# Nanobody variants against a DUF6984 family protein

The target was a DUF6984 family protein from Acetobacteraceae.

Target sequence: MRIINNYELYFCKILYSAIPMSMDVSGNQFVWVVNQEMGSIRADYCTIYSPVHAVSTCETKDIDETPVVITLLLTKKNKFGELDFWKVNDEPIKNFFYLMENVEGSKNR

Starting nanobody, numbered sequentially along the chain: EVQLVESGGGVVQPGGSLRLSCAASGFTFSDYMMYWYRQAAGIERELIASINFRGSIYYVDSVKGRFTISRDNSENTMYLQMNSLRAEDTGLYYCAKAGIYPEYTSGTRRPDLLVWGQGTLVTVSS

A model of the two together, with the target as the first chain:
Amino acid sequence: MRIINNYELYFCKILYSAIPMSMDVSGNQFVWVVNQEMGSIRADYCTIYSPVHAVSTCETKDIDETPVVITLLLTKKNKFGELDFWKVNDEPIKNFFYLMENVEGSKNR
Amino acid sequence: EVQLVESGGGVVQPGGSLRLSCAASGFTFSDYMMYWYRQAAGIERELIASINFRGSIYYVDSVKGRFTISRDNSENTMYLQMNSLRAEDTGLYYCAKAGIYPEYTSGTRRPDLLVWGQGTLVTVSS
Repeated sequence: MRIINNYELYFCKILYSAIPMSMDVSGNQFVWVVNQEMGSIRADYCTIYSPVHAVSTCETKDIDETPVVITLLLTKKNKFGELDFWKVNDEPIKNFFYLMENVEGSKNR
Repeated sequence: EVQLVESGGGVVQPGGSLRLSCAASGFTFSDYMMYWYRQAAGIERELIASINFRGSIYYVDSVKGRFTISRDNSENTMYLQMNSLRAEDTGLYYCAKAGIYPEYTSGTRRPDLLVWGQGTLVTVSS
């Protein structure tokens, strides 16, 4: 378990901007990694079994040009739950900082 | 209700061509990234191509230069032009859309959360 890092918080800001809810995650949020290959994270008050629901997505690409879909998921109480990273070929993400360079916007889900 | 209906599959000889269509309904087609997957007998579905809402395109290496994905947002339709077909391209071809993930628990994989069509069969044989 660790504090949320800068690129994770960057994507939270983008994804919250597409929904009518106030962002309730800050640079002080404790998180844990739930997928080592993709680097998906959950809030410390969630387990990997806690239900979450998707509210916003954005698209970017890894350094190898493969698309990466990033999803904000909230708890049943609409608190920050998960930030999910999915590289569409299911291979590990090679460069997380590169993901910030080509963001194509977010859509409310 | 979201529906994806594939068409255009058939039997062709090696080196031949087919054009697949995916007719979409029940959602704002222009807002979603769309995917083509294929499944050969006895193996898992594999991604072959994707196209996002701005028209940015990705292909897996095995189809680059032979397949062309496109979309027509005015017709709510995605296409896959397949040229220089090979025996290993034989399989059931699916279009897919990014889904809404109302609940997400341990063991759920992102491809399992996509919305799928019924598939169209492509057979490449001499």

All structures and outcomes described here were predicted by computation, and none was measured in an experiment.

## The CDR3 and CDR2 loops

Step 1, P111R in the binder's CDR3, was predicted to boost binding. Pro111 had rested against target Trp86 and Asp90, whereas arginine formed a salt bridge with Asp90. Pairing that carboxylate with a positive side chain probably outweighed the lost packing. This variant became the parent, the running best on which further edits were made.

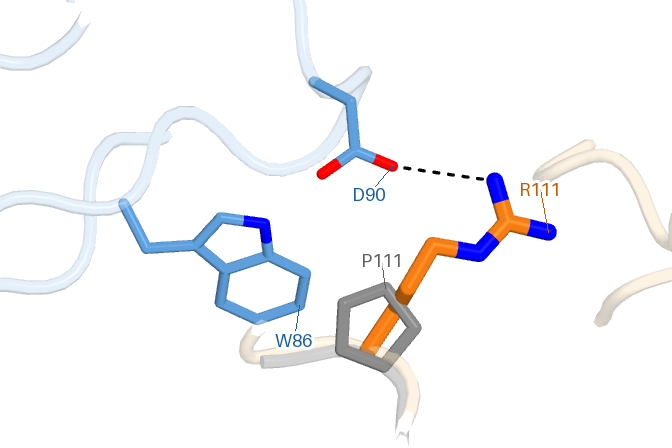
P111R beside target Trp86 and Asp90, with the old side chain in gray, the new one in orange and target residues in blue. These views use one predicted model apiece and draw its polar contacts as dashes; a bond that most other predictions lack is treated as absent in the text.

In step 2, R54F in CDR2 left the ranking essentially unchanged. Arg54 had only grazed target Glu104 and Gly105, while the phenyl ring packed against Glu104. Binder Tyr58 and Arg111 also added packing on target Glu65 and Asp90, respectively. The extra contact brought no clear advantage, and the parent stayed.

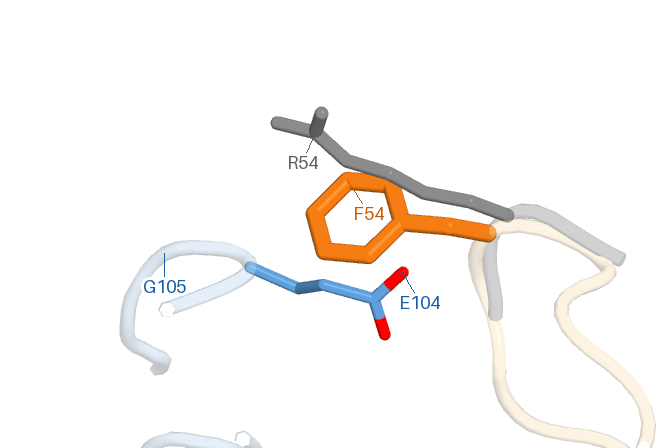
R54F with target Glu104 and Gly105.

Step 3, A98L in CDR3, ranked level with the parent. Ala98 had no lasting contact with the target, and the longer leucine reached target Trp86. Aliphatic side chains generally sit well on an indole ring, but here the contact seemed to add little, and the edit was dropped.

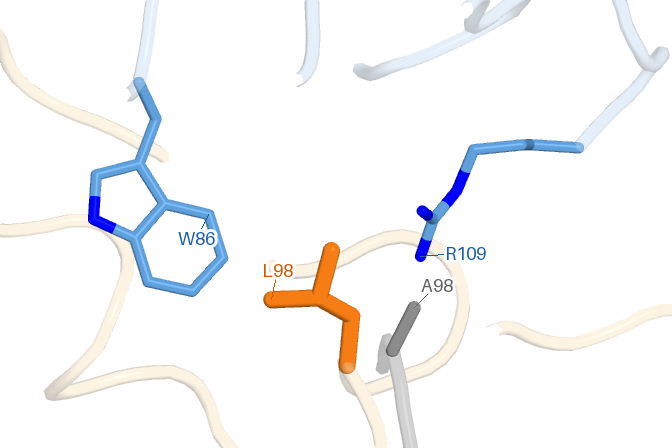
A98L with target Trp86 and Arg109.

Step 4, Y58I/E103R/S106R, ranked far worse. In the parent, Tyr58 lay against target Thr66 and Pro67, and Glu103 against target Pro51. Binder Ser106 touched target Val34 and Ile48 and shared a backbone hydrogen bond with the latter. The variant could not be placed reliably on the target, so neither its contacts nor the responsible edit could be identified.

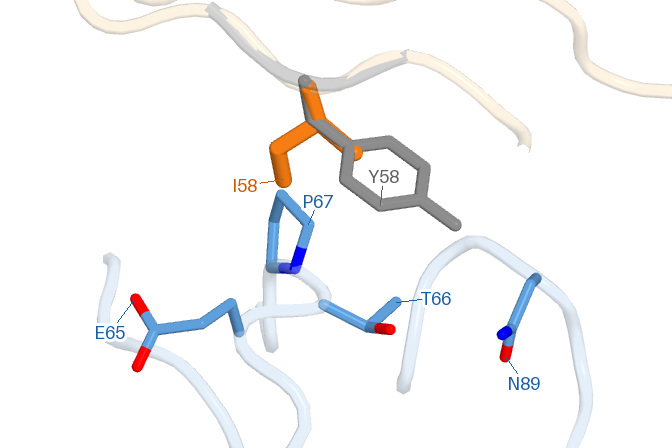
Y58I, with the variant overlaid on the parent's pose, near target Glu65, Thr66, Pro67 and Asn89.

## Around target Glu59 and along CDR3

The calculation favored step 5, F53S/A98D, and both edits were carried forward. Phe53 in CDR2 had packed against target Lys107, which serine scarcely reached. Asp98 came close to target Glu59, normally an unfavorable meeting of like charges, while binder Arg54 gained packing on target Glu104. These contacts did not readily explain the gain, and neither edit was tested alone.

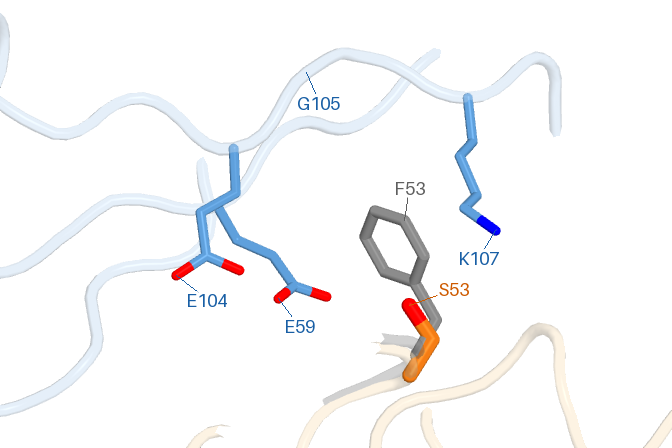
F53S with target Glu59, Glu104, Gly105 and Lys107.

With N52G in step 6, computed binding went up, giving a new parent. Asn52 in CDR2 had hydrogen-bonded to target Glu59 and Glu104, and glycine kept only a faint contact with Glu59. However, the neighboring binder Ser53 now bonded to Glu59 through both its backbone and its hydroxyl. The small, flexible glycine probably let the loop settle around the carboxylate.

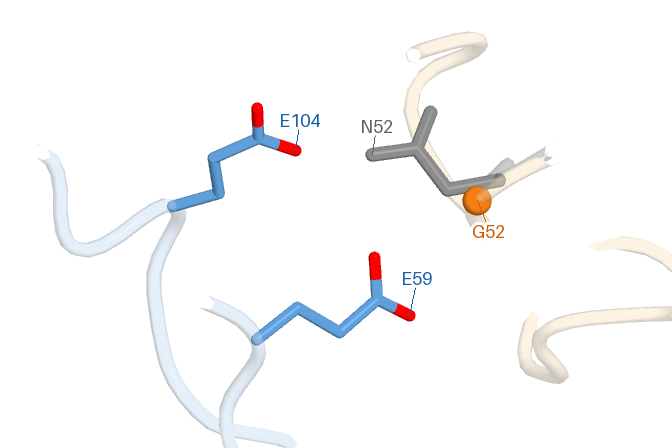
N52G with target Glu59 and Glu104.

Step 7, M33L/S106M/R111N, was predicted to diminish binding sharply. In CDR1, Leu33 kept methionine's packing on target Glu59 and added a backbone hydrogen bond to it, but lost target Pro67. Met106 preserved the contacts with target Ile48 and also reached Val34. Asn111 gave up the salt bridge to target Asp90, and binder Lys97 came near the similarly charged target Arg109. Given step 1, the missing bridge was a plausible contributor, although the edits were not separated.

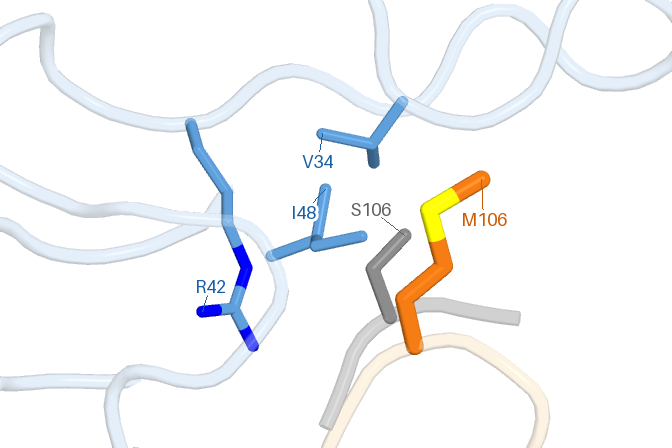
S106M with target Val34, Arg42 and Ile48.

Step 8, M33I, ranked lower and was set aside. Methionine had touched both target Glu59 and Pro67, but isoleucine touched only Glu59. In this parent, the shorter, branched side chain may have lacked the reach to span both.

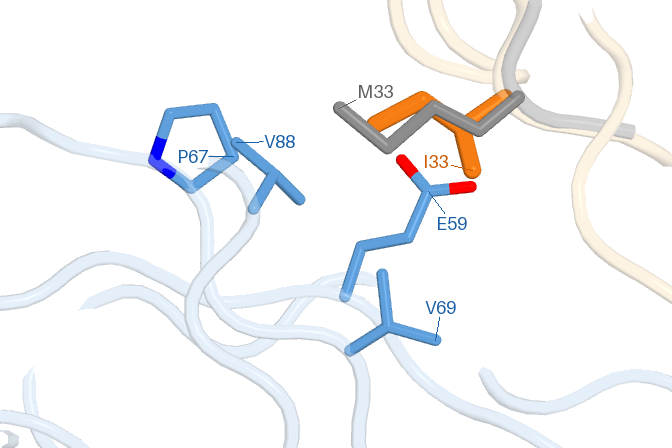
M33I with target Glu59, Pro67, Val69 and Val88.

S53R, in step 9, was disfavored by the calculation. Arginine kept the backbone hydrogen bond to target Glu59, replaced the hydroxyl's bond with a salt bridge and packing, and added hydrogen bonds to target Thr57 and Gly105. Elsewhere, binder Tyr58 reached target Val88, and binder Arg110 came close to target Arg109. That repulsion, or the cost of immobilizing and desolvating a long charged side chain, may have outweighed the richer contacts.

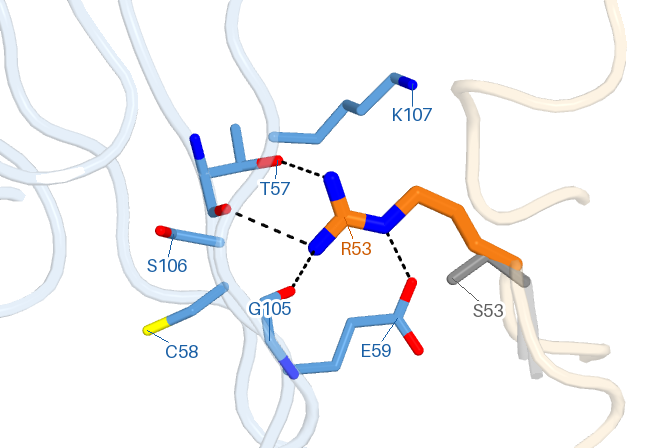
S53R with target Thr57, Cys58, Glu59, Gly105, Ser106 and Lys107.

Computed binding went down steeply in step 10, D31Y/M33F/D98E. Asp31 in CDR1 had brushed target Lys107 and Arg109, and tyrosine brushed only Lys107. Phe33 stayed on target Glu59 but exchanged Pro67 for Val69. At binder position 98, a marginal contact shifted from target Val69 to Thr57. All three side chains grew, so crowding was conceivable, but the contacts did not account for so large a loss.

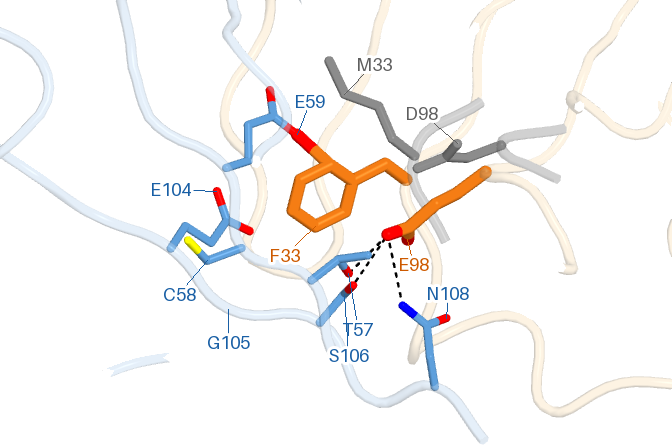
M33F and D98E near target residues including Thr57, Glu59 and Glu104.

Step 11, Y58Q/Y104L/R111A, ranked far lower. The parent's Tyr104 had packed against target Val52 and Leu73 and hydrogen-bonded to target Glu82 and, through backbone, Arg42. The edits also removed the ring lying on target Thr66 and Pro67 and the charge paired with target Asp90. No trustworthy arrangement of the complex emerged, perhaps because several anchors went at once.

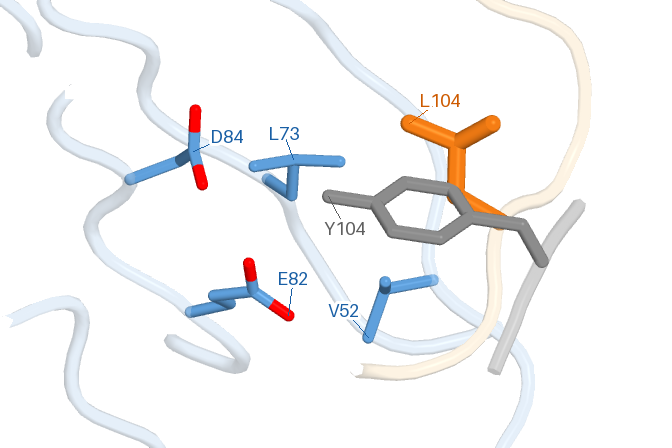
Y104L with target Val52, Leu73, Glu82 and Asp84.

The calculation strongly disfavored step 12, S53P. Serine's backbone and side-chain hydrogen bonds to target Glu59 vanished, leaving a glancing contact. Proline has neither an amide hydrogen nor a hydroxyl to donate, and it restricts the backbone. Together with step 9, this suggested that the position suited a small hydrogen-bond donor. The parent remained that of step 6.

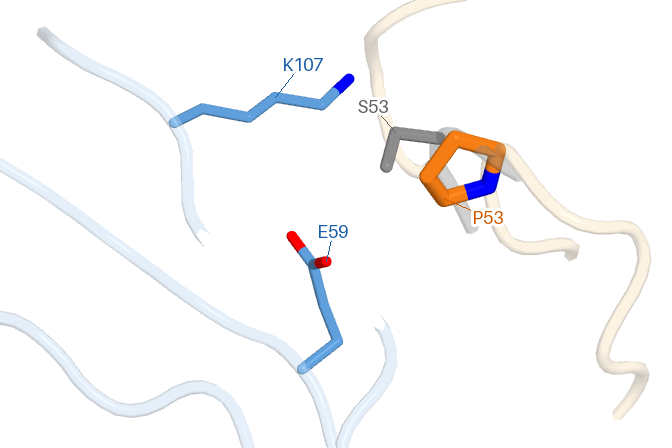
S53P with target Glu59 and Lys107.

## The target strands bearing Trp86 and Lys107

Step 13, D31Q/Y35F/E103G, ranked higher and became the parent. Gln31 made only slight contact with target Lys107, and Phe35 in CDR1 sat on target Trp86 and Val88 as tyrosine had. Gly103 gave up glutamate's packing on target Pro51, and the CDR3 contacts shifted. Binder Tyr101 left target Ala54 to pack against and hydrogen-bond with Asp84. Binder Tyr104 lost target Leu73, and binder Ser106 lost its backbone bond to target Ile48. In CDR1, Met33 gained target Val69. Glycine may have allowed CDR3 a better fit, although no edit was isolated.

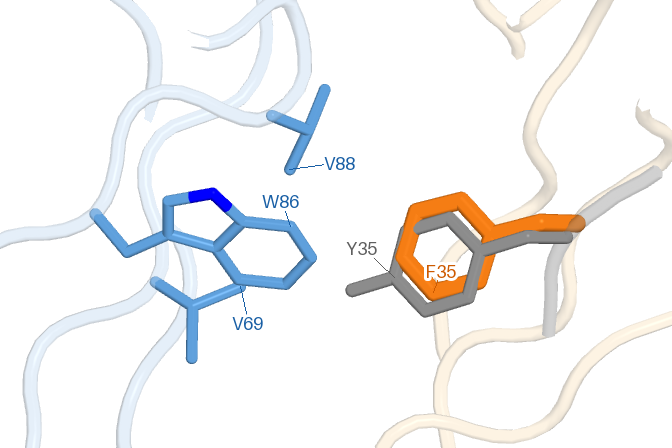
Y35F with target Val69, Trp86 and Val88.

Step 14 applied R54F to this parent, and computed binding hardly moved. Arg54 already packed against target Glu104, and phenylalanine extended the contact to Gly105 and Lys107. As in step 2, broader contact alone did not raise the rank, so arginine stayed.

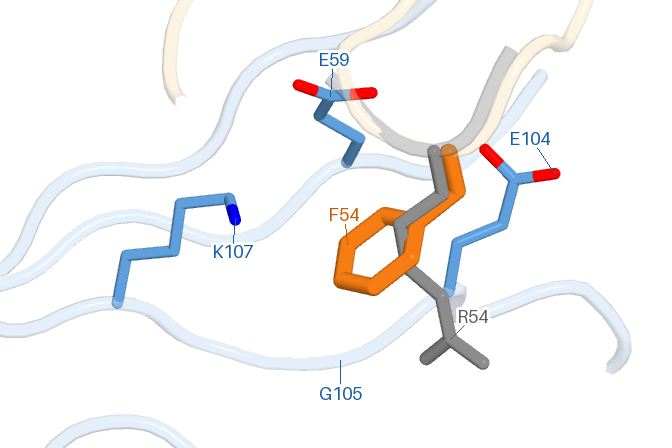
R54F with target Glu59, Glu104, Gly105 and Lys107.

Step 15, Q31D/M33I/R54F, was predicted to boost binding, and all three edits were kept. Asp31 turned a weak contact with target Lys107 into a salt bridge. Ile33 retained target Val69 but lost Glu59 and Pro67, while Phe54 lay along the target strand from Glu104 to Lys107. Alone, in earlier parents, M33I had ranked lower and R54F had been neutral. The salt bridge may have supplied the gain, or the edits may have fitted better together.

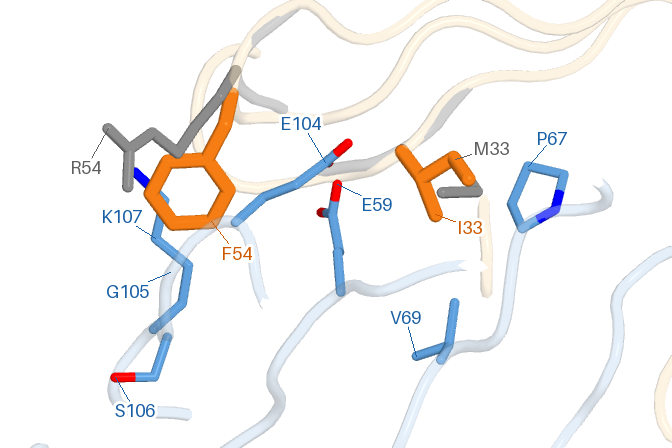
R54F and M33I with target Glu59, Pro67, Val69 and Glu104 through Lys107.

Step 16, F35Y/G103E, ranked worse and was not kept. Tyr35 touched target Trp86 and Val88 just as phenylalanine had, and Glu103 returned to target Pro51. Binder Tyr101 regained target Ala54 but lost a hydrogen bond to Glu82. Binder Leu47 and Tyr58 lost packing on target Asn89 and Glu65, while binder Asp31 and Ile33 gained it on target Lys107 and Glu59. This partial reversal of step 13 supported Phe35 and Gly103 as a pair, possibly through the placement of Tyr101.

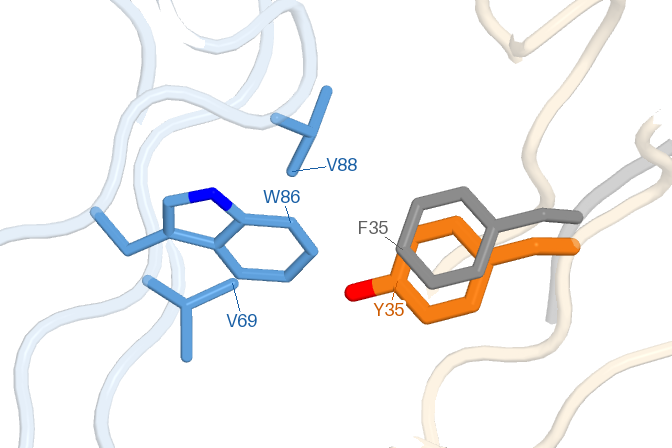
F35Y with target Val69, Trp86 and Val88.

## The interface as a whole

The best design was that of step 15, which ranked far better than the start. It carried M33I/Y35F/N52G/F53S/R54F/A98D/E103G/P111R.

Final sequence: EVQLVESGGGVVQPGGSLRLSCAASGFTFSDYIMFWYRQAAGIERELIASIGSFGSIYYVDSVKGRFTISRDNSENTMYLQMNSLRAEDTGLYYCAKDGIYPGYTSGTRRRDLLVWGQGTLVTVSS

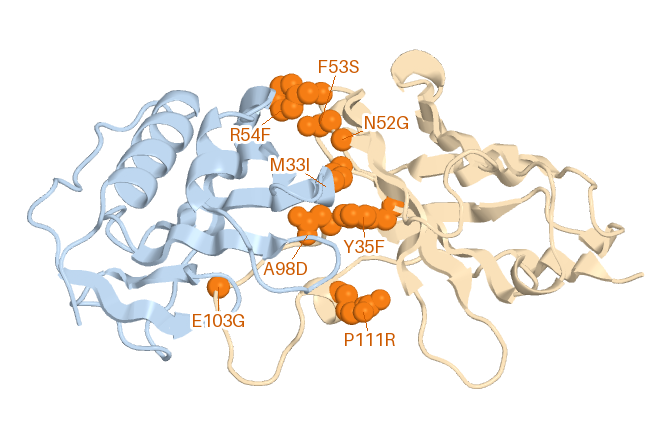
The final complex, with the target in pale blue, the binder in pale orange and side chains that differ from the start as orange spheres.

The predictions favored a binder that met the target's acidic residues with positive charges and hydrogen-bond donors. Binder Arg111 paired with target Asp90, and Arg110 with target Asp84. Binder Tyr101 bonded to target Glu82 and Asp84, and a small Ser53, next to Gly52, held target Glu59. With the charges reversed, binder Asp31 paired with target Lys107.

The favored packing came largely from aromatic and aliphatic side chains. Binder Phe35 and Leu114 covered target Trp86, Tyr58 lay on target Glu65 to Pro67, and Tyr104 on target Val34 and Asn35, although none was tested singly. Binder Ile33 and Phe54 were favored only in combination with Asp31, and Gly103 was supported together with Phe35.

The calculation disfavored proline or arginine at binder position 53, an isolated M33I edit, and the combinations that removed Tyr58 or Arg111. Added contact alone was a poor guide to rank, and in CDR2 the predictions preferred glycine at position 52 to an asparagine that made hydrogen bonds of its own.